User: The target is transcription regulator PadR N-terminal domain-containing protein: MQVKIDPESFLPLKPAAFHILLALVDGERHGYGIMQEVRQSTNNSVKLGPGTLYGTIKRLLADGLILESEERPDAELDDERRRYYYLTELGRRVITLEVQRLANLVNMASAKKLLDGSIAGGNF

The starting nanobody, numbered sequentially, is: EVQLVESGGGLVQPGRSLTLSCAASGFTVEDYRVGWYRQAPGKQRELVAAIYGKSIVYADSVKGRFTISRDNAKNSIYLQMNSLRPEDTALYYCAAISFSEYILYWGQGTQVTVSS

Co-folded model of the target and the binder:
């Protein structure tokens, strides 16, 4: 028995799922590393609490969008063994499609003059 | 043709153990994310355990009690279920995900019933 997995069926992503998947695009991270990346990339406008982080990771694992790698220490933090996470091919496709969806929405907003050139272009 | 055939289900008392087996054909279990899902009556299907390469994941409700393993030579996966509880009662499905084809393969399921 087989069922086709449609990557678009995961869209739109909830905000936590979006930020976690995006944080993993360029490499695997443990939970603290994901929280750090989200804070840095959003200039602290988004903060994932441990409960939201863990609950979302569990769902992403169940859906097959991420996998858990072997526990190991973080060389920069301490010797505590930590669980690292990484994207599957499906997970990478899903975050790619979501970014494309959001880009299309931004293009629509730009066509309606919601965004001015000084924000997008810098010195105008 | 891809097939997944589960076996080993049954009626057991709380606290006892069972081993589920899944024989795969039509693909190499080593190359796919393979695992076990379960569905209790009136509930959504949930992941129990999965293995892909060295990545192993367990649902929180079974961690420490259940162990997934893979035997590449027999093209099979197993679920050792220890310290069974009534809430483990469900239909257990063997499943495999092809990330390159975006296909979920799954078997007919094997019933596990934990009851006094």
């Amino acid at each position: 028995m087989q069922v086709k997995i449609d990557p678009e069926s995961f869209l739109p992503l909830k905000p936590a799922a979006f930020h976690i998947l995006l944080a993993l695009v360029d490499g695997e991270r443990h939970g603290y590393g994901i929280m750090q990346e989200v804070r840095q990339s959003t200039n602290n406008s988004v903060k994932l609490g441990p409960g939201t982080l863990y609950g979302t990771i569990k769902r992403l694992l169940a859906d097959g969008l991420i996998l858990e790698s072997e526990e190991r220490p973080d060389a920069e933090l301490d010797d505590e063994r930590r669980r690292y996470y990484y994207l599957t091919e499906l997970g990478r496709r899903v975050i790619t499609l979501e970014v494309q969806r959001l880009a299309n929405l931004v293009n629509m907003a730009s066509a309606k003059k919601l965004l001015d050139g000084s924000i997008a272009g810098g010195n105008f | 043709e891809v097939q997944l055939v589960e076996s080993g289900g049954g009626l057991v008392q709380p606290g006892r153990s069972l081993t589920l087996s899944c024989a795969a054909s039509g693909f190499t279990v080593e190359d796919y994310r393979v695992g076990w899902y379960r569905q209790a009556p009136g509930k959504q299907r949930e992941l129990v355990a999965a293995i892909y390469g060295k990545s192993i994941v367990y649902a929180d409700s079974v961690k420490g009690r259940f162990t997934i393993s893979r035997d590449n030579a027999k093209n099979s996966i197993y679920l050792q279920m220890n310290s069974l509880r009534p809430e483990d009662t469900a239909l257990y499905y063997c499943a495999a995900i092809s990330f390159s084809e975006y296909i979920l393969y799954w078997g007919q399921g094997t019933q596990v019933t934990v009851s006094s």

All structures and binding effects here are computed, not measured.

The first step changes binder F to L at position 99, Y to F at 102 and L to I at 104, all in CDR3. F99 touches target G64 and T88; Y102 touches target I5, P7, L90 and R93; L104 touches target V3 and I5. Is predicted binding worse?

Advisor: No, it is predicted to be better, and this becomes the baseline. L99 adds a backbone hydrogen bond with target L90, F102 trades packing against target I5 for E89, and I104 keeps the old contacts. The added bond may help, but no single change can be credited.

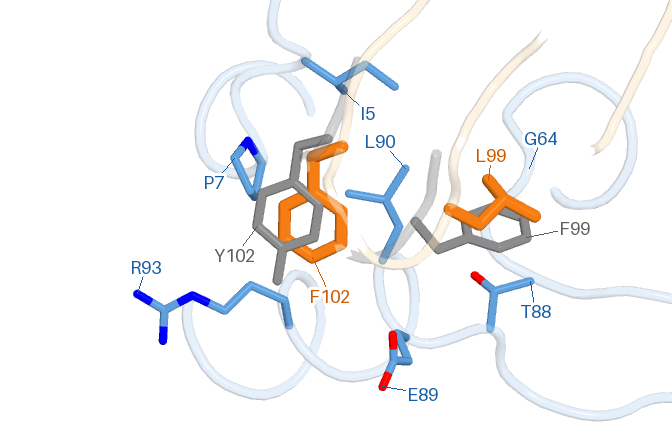
Y to F at 102 and F to L at 99, with old side chains gray, new ones orange, and target residues including P7, T88 and L90 blue. These views use one predicted model apiece and draw its polar contacts as dashes; the discussion ignores those that don't recur across predictions.

User: How does R to Y at position 33 with S to D at 100 look? In CDR1, R33 hydrogen-bonds to the backbone of target L61 and A62; in CDR3, S100 grazes target E89.

Advisor: Unremarkable, with predicted binding about unchanged, so the baseline stays. Y33 keeps both bonds and adds packing against target G64 and L67, without an evident net gain.

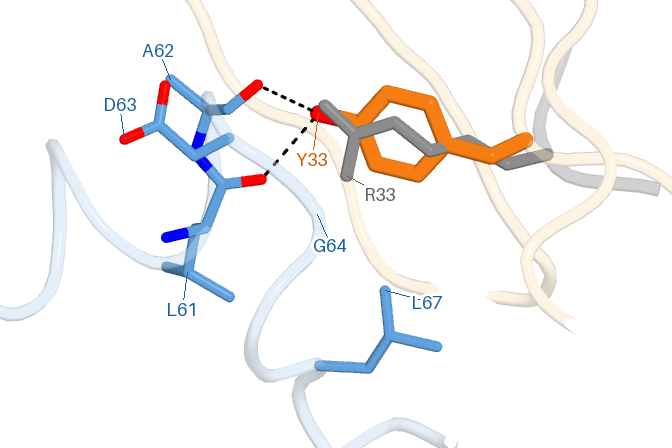
R to Y at 33, beside target L61, A62, G64 and L67.

User: Take K to N at position 54, S to R at 55 and L to W at 99. In CDR2, K54 touches target E70, and S55 target L67 and E68; L99 meets target G64, T88 and L90. Stronger or weaker?

Advisor: Much weaker in the prediction, with no reliable bound arrangement. The bulkier arginine or tryptophan may crowd the interface.

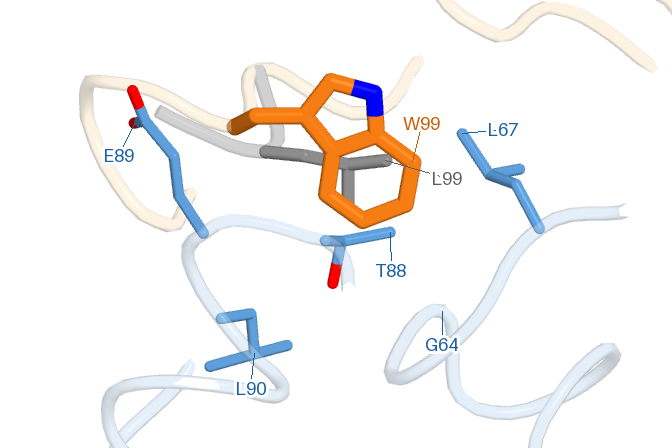
L to W at 99, near target G64, T88 and L90.

User: Is Y to H at position 52 likely to reinforce the interaction? This CDR2 tyrosine rests against target L67.

Advisor: No, it is likely left as is, and the change is not kept. Histidine's smaller ring still reaches target L67, though binder S55 loses its hydrogen bond to target E68.

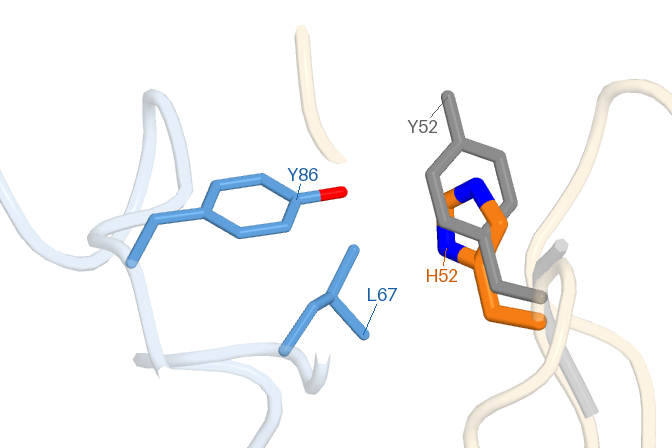
Y to H at 52, with target L67 and Y86.

User: How would the binder fare with L to Q at position 99, S to K at 100 and I to Y at 104? L99 contacts target G64, T88 and L90, S100 skims target E89, and I104 meets target V3 and I5.

Advisor: Likely far worse than the baseline. Q99 loses target G64, while the other two keep their contacts. A polar amide may suit leucine's site poorly, though its effect is not isolated.

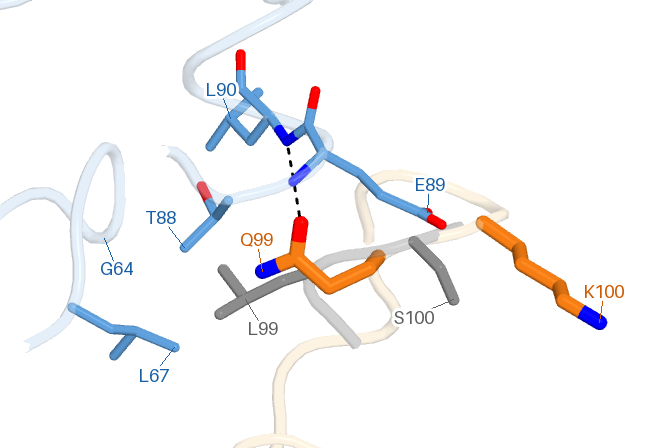
L to Q at 99 and S to K at 100, near target G64, T88, E89 and L90.

User: Consider F to L at position 102 and I to V at 103. F102 lies against target P7, E89, L90 and R93, and I103 against target Q2. Is binding worse?

Advisor: Yes, it is predicted to be worse. V103 still touches target Q2, but L102 loses target E89 and R93, suggesting that the broad aromatic ring covers this helix better.

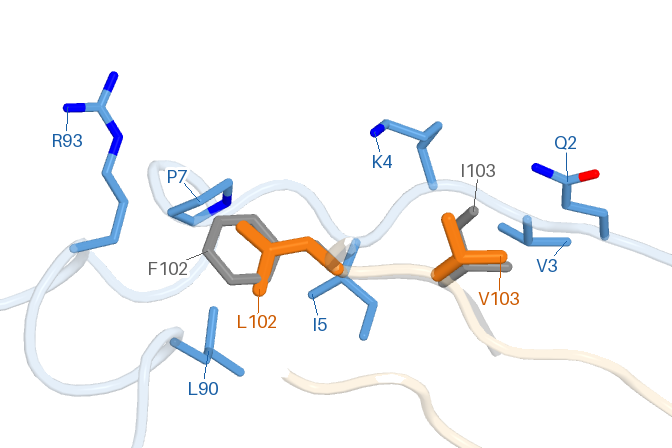
F to L at 102 and I to V at 103, with target Q2, P7, L90 and R93.

User: How does D to E at position 31 look? This CDR1 residue has no stable target contact.

Advisor: Unremarkable; modelled binding is about the same. Glutamate keeps the charge and also finds no lasting partner.

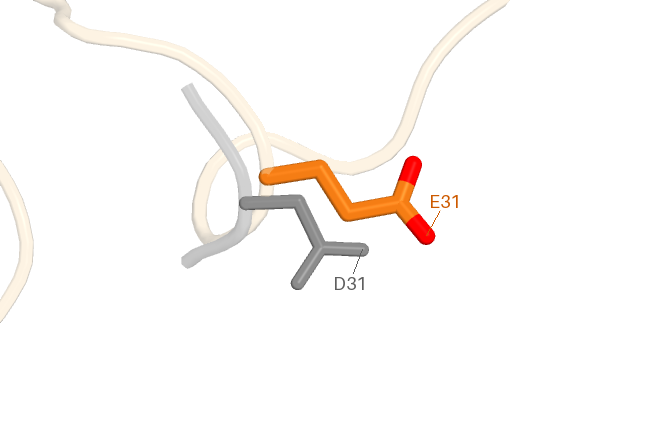
D to E at 31, with no target residue close enough to draw.

User: Take E to S at position 30 and S to D at 100. E30, in CDR1, has no lasting target contact, and S100 brushes target E89. Stronger or weaker?

Advisor: Neither; they are predicted to be about equal. Both positions stay peripheral, which probably explains why moving a negative charge matters little.

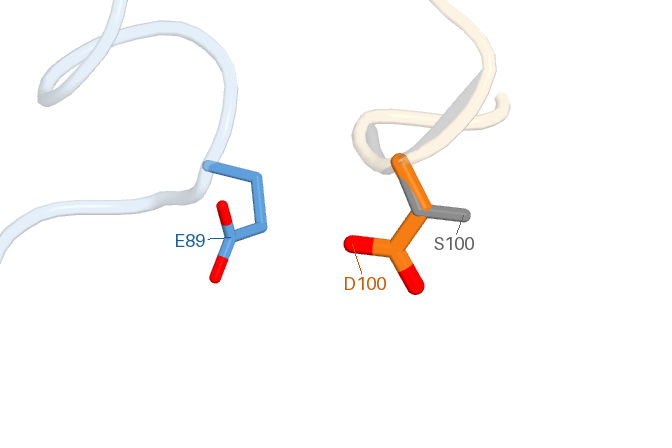
S to D at 100, beside target E89.

User: Would R to Y at position 33 with Y to H at 52 reinforce the interaction? R33 bonds to the backbone of target L61 and A62, and Y52 touches target L67.

Advisor: Yes, it is likely reinforced, and both changes enter the baseline. Y33 keeps those bonds and packs against target G64 and L67, H52 retains L67, and binder Y58 gains a backbone hydrogen bond to target K58. Neither change helped in its earlier step, so perhaps the smaller histidine lets Y33 settle better around target L67.

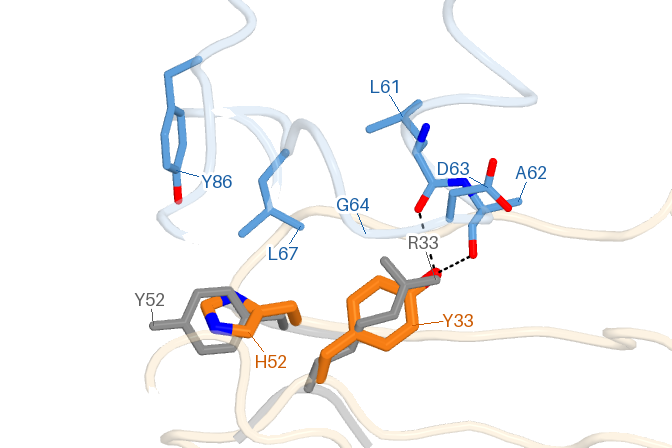
R to Y at 33 and Y to H at 52, with target L61, A62, G64 and L67.

User: Were the binder to carry I to Y at position 97, how would it fare? This CDR3 isoleucine only grazes target I5.

Advisor: Likely far worse, with no dependable docking. Despite the light contact, there may be no room here for a large ring.

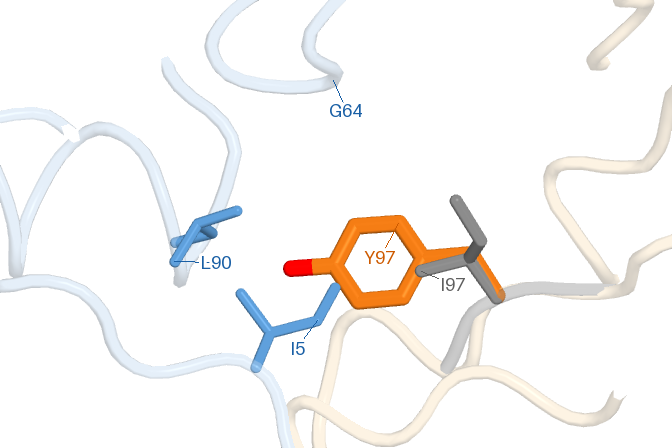
I to Y at 97, near target I5, G64 and L90.

User: Consider S to N at position 55 and F to M at 102. S55 touches target L67 and bonds to E68's backbone; F102 covers target P7, E89, L90 and R93. Is binding worse?

Advisor: Yes, it is predicted to be far worse, and the binder cannot be placed with confidence. Losing either the compact serine or the flat ring could be responsible.

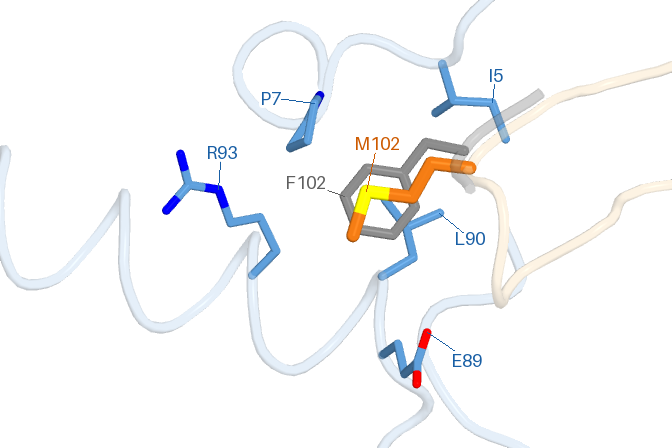
F to M at 102, among target P7, E89, L90 and R93.

User: How does S to N at position 55 look with I to L at 103? S55 contacts target L67 and E68, and I103 target Q2.

Advisor: Poor; predicted binding deteriorates sharply. N55 loses target L67 and the hydrogen bond to E68, while L103 shifts to target K4. Every variant enlarging position 55 has fared badly, suggesting a tight fit, though each carries other changes.

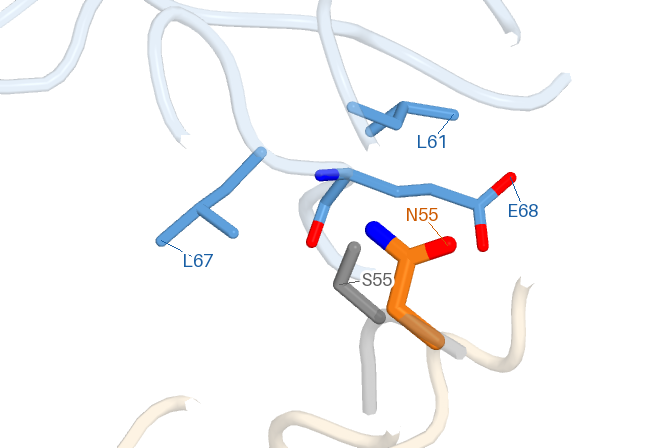
S to N at 55, beside target L61, L67 and E68.

User: Take K to V at position 54, where lysine now only skims target E68 and E70. Stronger or weaker?

Advisor: Stronger, by prediction, and it joins the baseline. V54 packs against the target loop at S69 and E70. A short, branched side chain may sit there more snugly than flexible lysine, despite lysine's complementary charge.

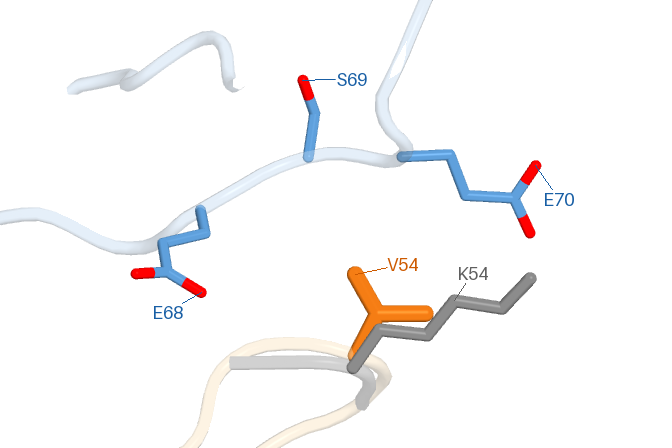
K to V at 54, with target E68, S69 and E70.

User: Would H to I at position 52, V to K at 57 and L to K at 99 reinforce the interaction? H52 touches target L67; V57, in CDR2, touches target K58, L61 and A62; L99 touches target G64, T88 and L90.

Advisor: No, it is likely severely undermined, and no credible complex emerges. Charges replace two nonpolar contacts, one beside positive target K58, which plausibly costs both packing and hydration.

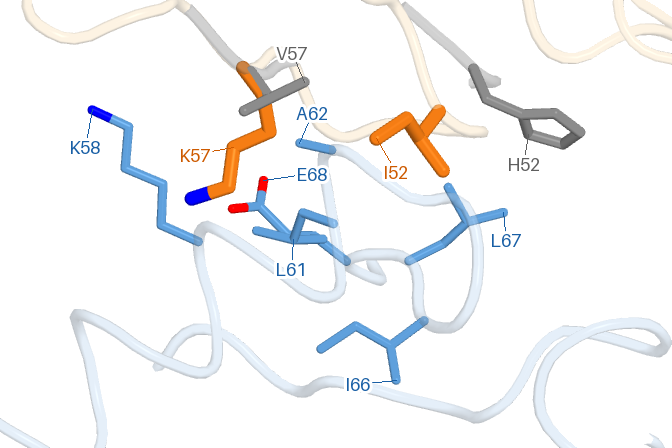
V to K at 57 and H to I at 52, laid onto the earlier design's pose near target K58, L61 and L67.

User: How would the binder fare with I to Y at position 56 and F to I at 102? I56, in CDR2, brushes target E68; F102 spans target P7, E89, L90 and R93.

Advisor: Likely far worse. Y56 stays marginal, while I102 gains packing against target I5 but loses P7 and E89. This again points to the ring at 102, without clearing Y56.

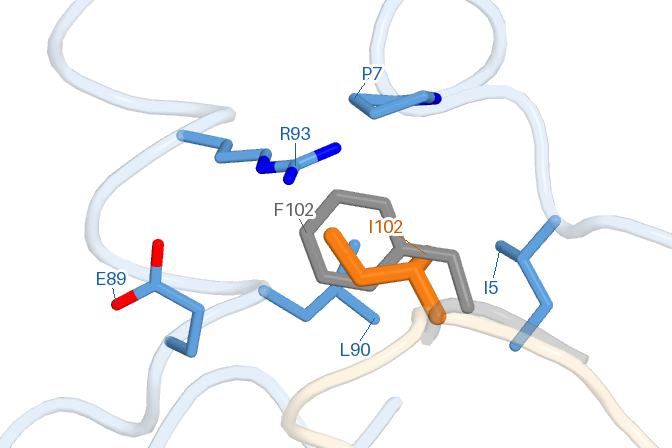
F to I at 102, among target I5, P7, E89 and L90.

User: With only S to D at position 100, where serine grazes target E89, is binding worse?

Advisor: No, the predictions are comparable, and serine stays. Aspartate also hardly reaches target E89, probably too little for the like charges to matter.

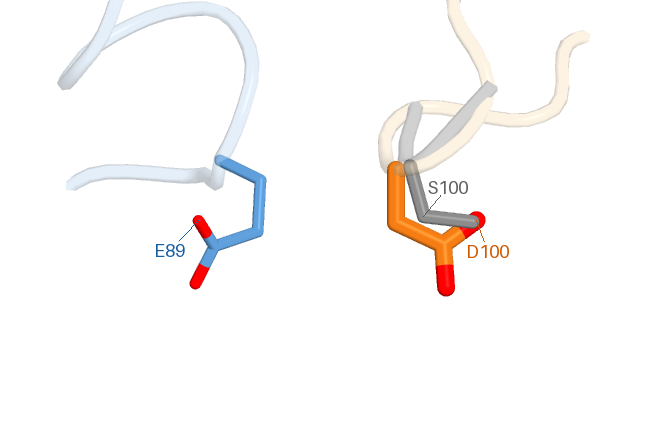
S to D at 100, next to target E89.

User: How does V to T at position 34 look? This CDR1 valine has no persistent target contact.

Advisor: Unremarkable, with computed binding about unchanged, so valine stays. Threonine is similar in shape and likewise makes no stable contact.

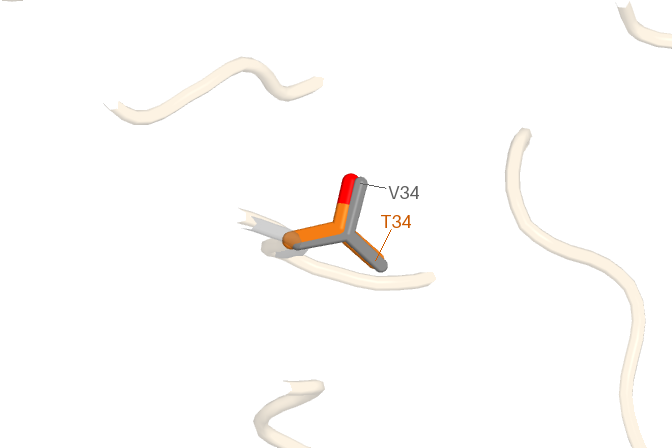
V to T at 34, with no target residue near enough to show.

User: Which design is best overall?

Advisor: The baseline carrying Y33, H52, V54, L99, F102 and I104: EVQLVESGGGLVQPGRSLTLSCAASGFTVEDYYVGWYRQAPGKQRELVAAIHGVSIVYADSVKGRFTISRDNAKNSIYLQMNSLRPEDTALYYCAAISLSEFIIYWGQGTQVTVSS

It is predicted to bind far better than the start, with moderate confidence in the modelled interface.

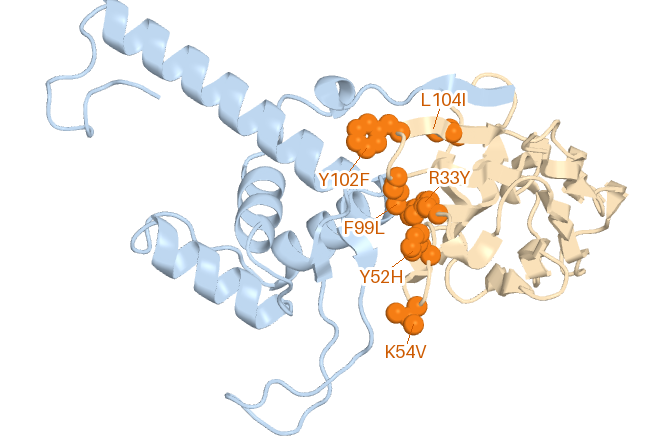
The final complex, with the target pale blue, the binder pale orange and side chains that differ from the start as orange spheres.

User: What does this target want from a binder?

Advisor: The predictions favor backbone pairing of binder F102, I104 and W106 with target I5, V3 and M1. Alongside it, they favor an aromatic ring at 102 over target P7 and the E89 to R93 helix, and a medium-sized nonpolar leucine at 99 against target G64, T88 and L90.

Around target L67, they favor binder Y33 paired with H52, a small hydrogen-bonding serine at 55, and a compact valine at 54 by the adjoining loop. Binder V57 packs against the target's K58 to A62 stretch, and binder D60 forms a salt bridge with target K58.

They disfavor tyrosine at binder position 97 and, judging only from combined changes, larger residues at 55, lysine at 57, bulky or polar residues at 99, and losing the ring at 102. The changes tried at 30, 31 and 34, and aspartate at 100, offer little.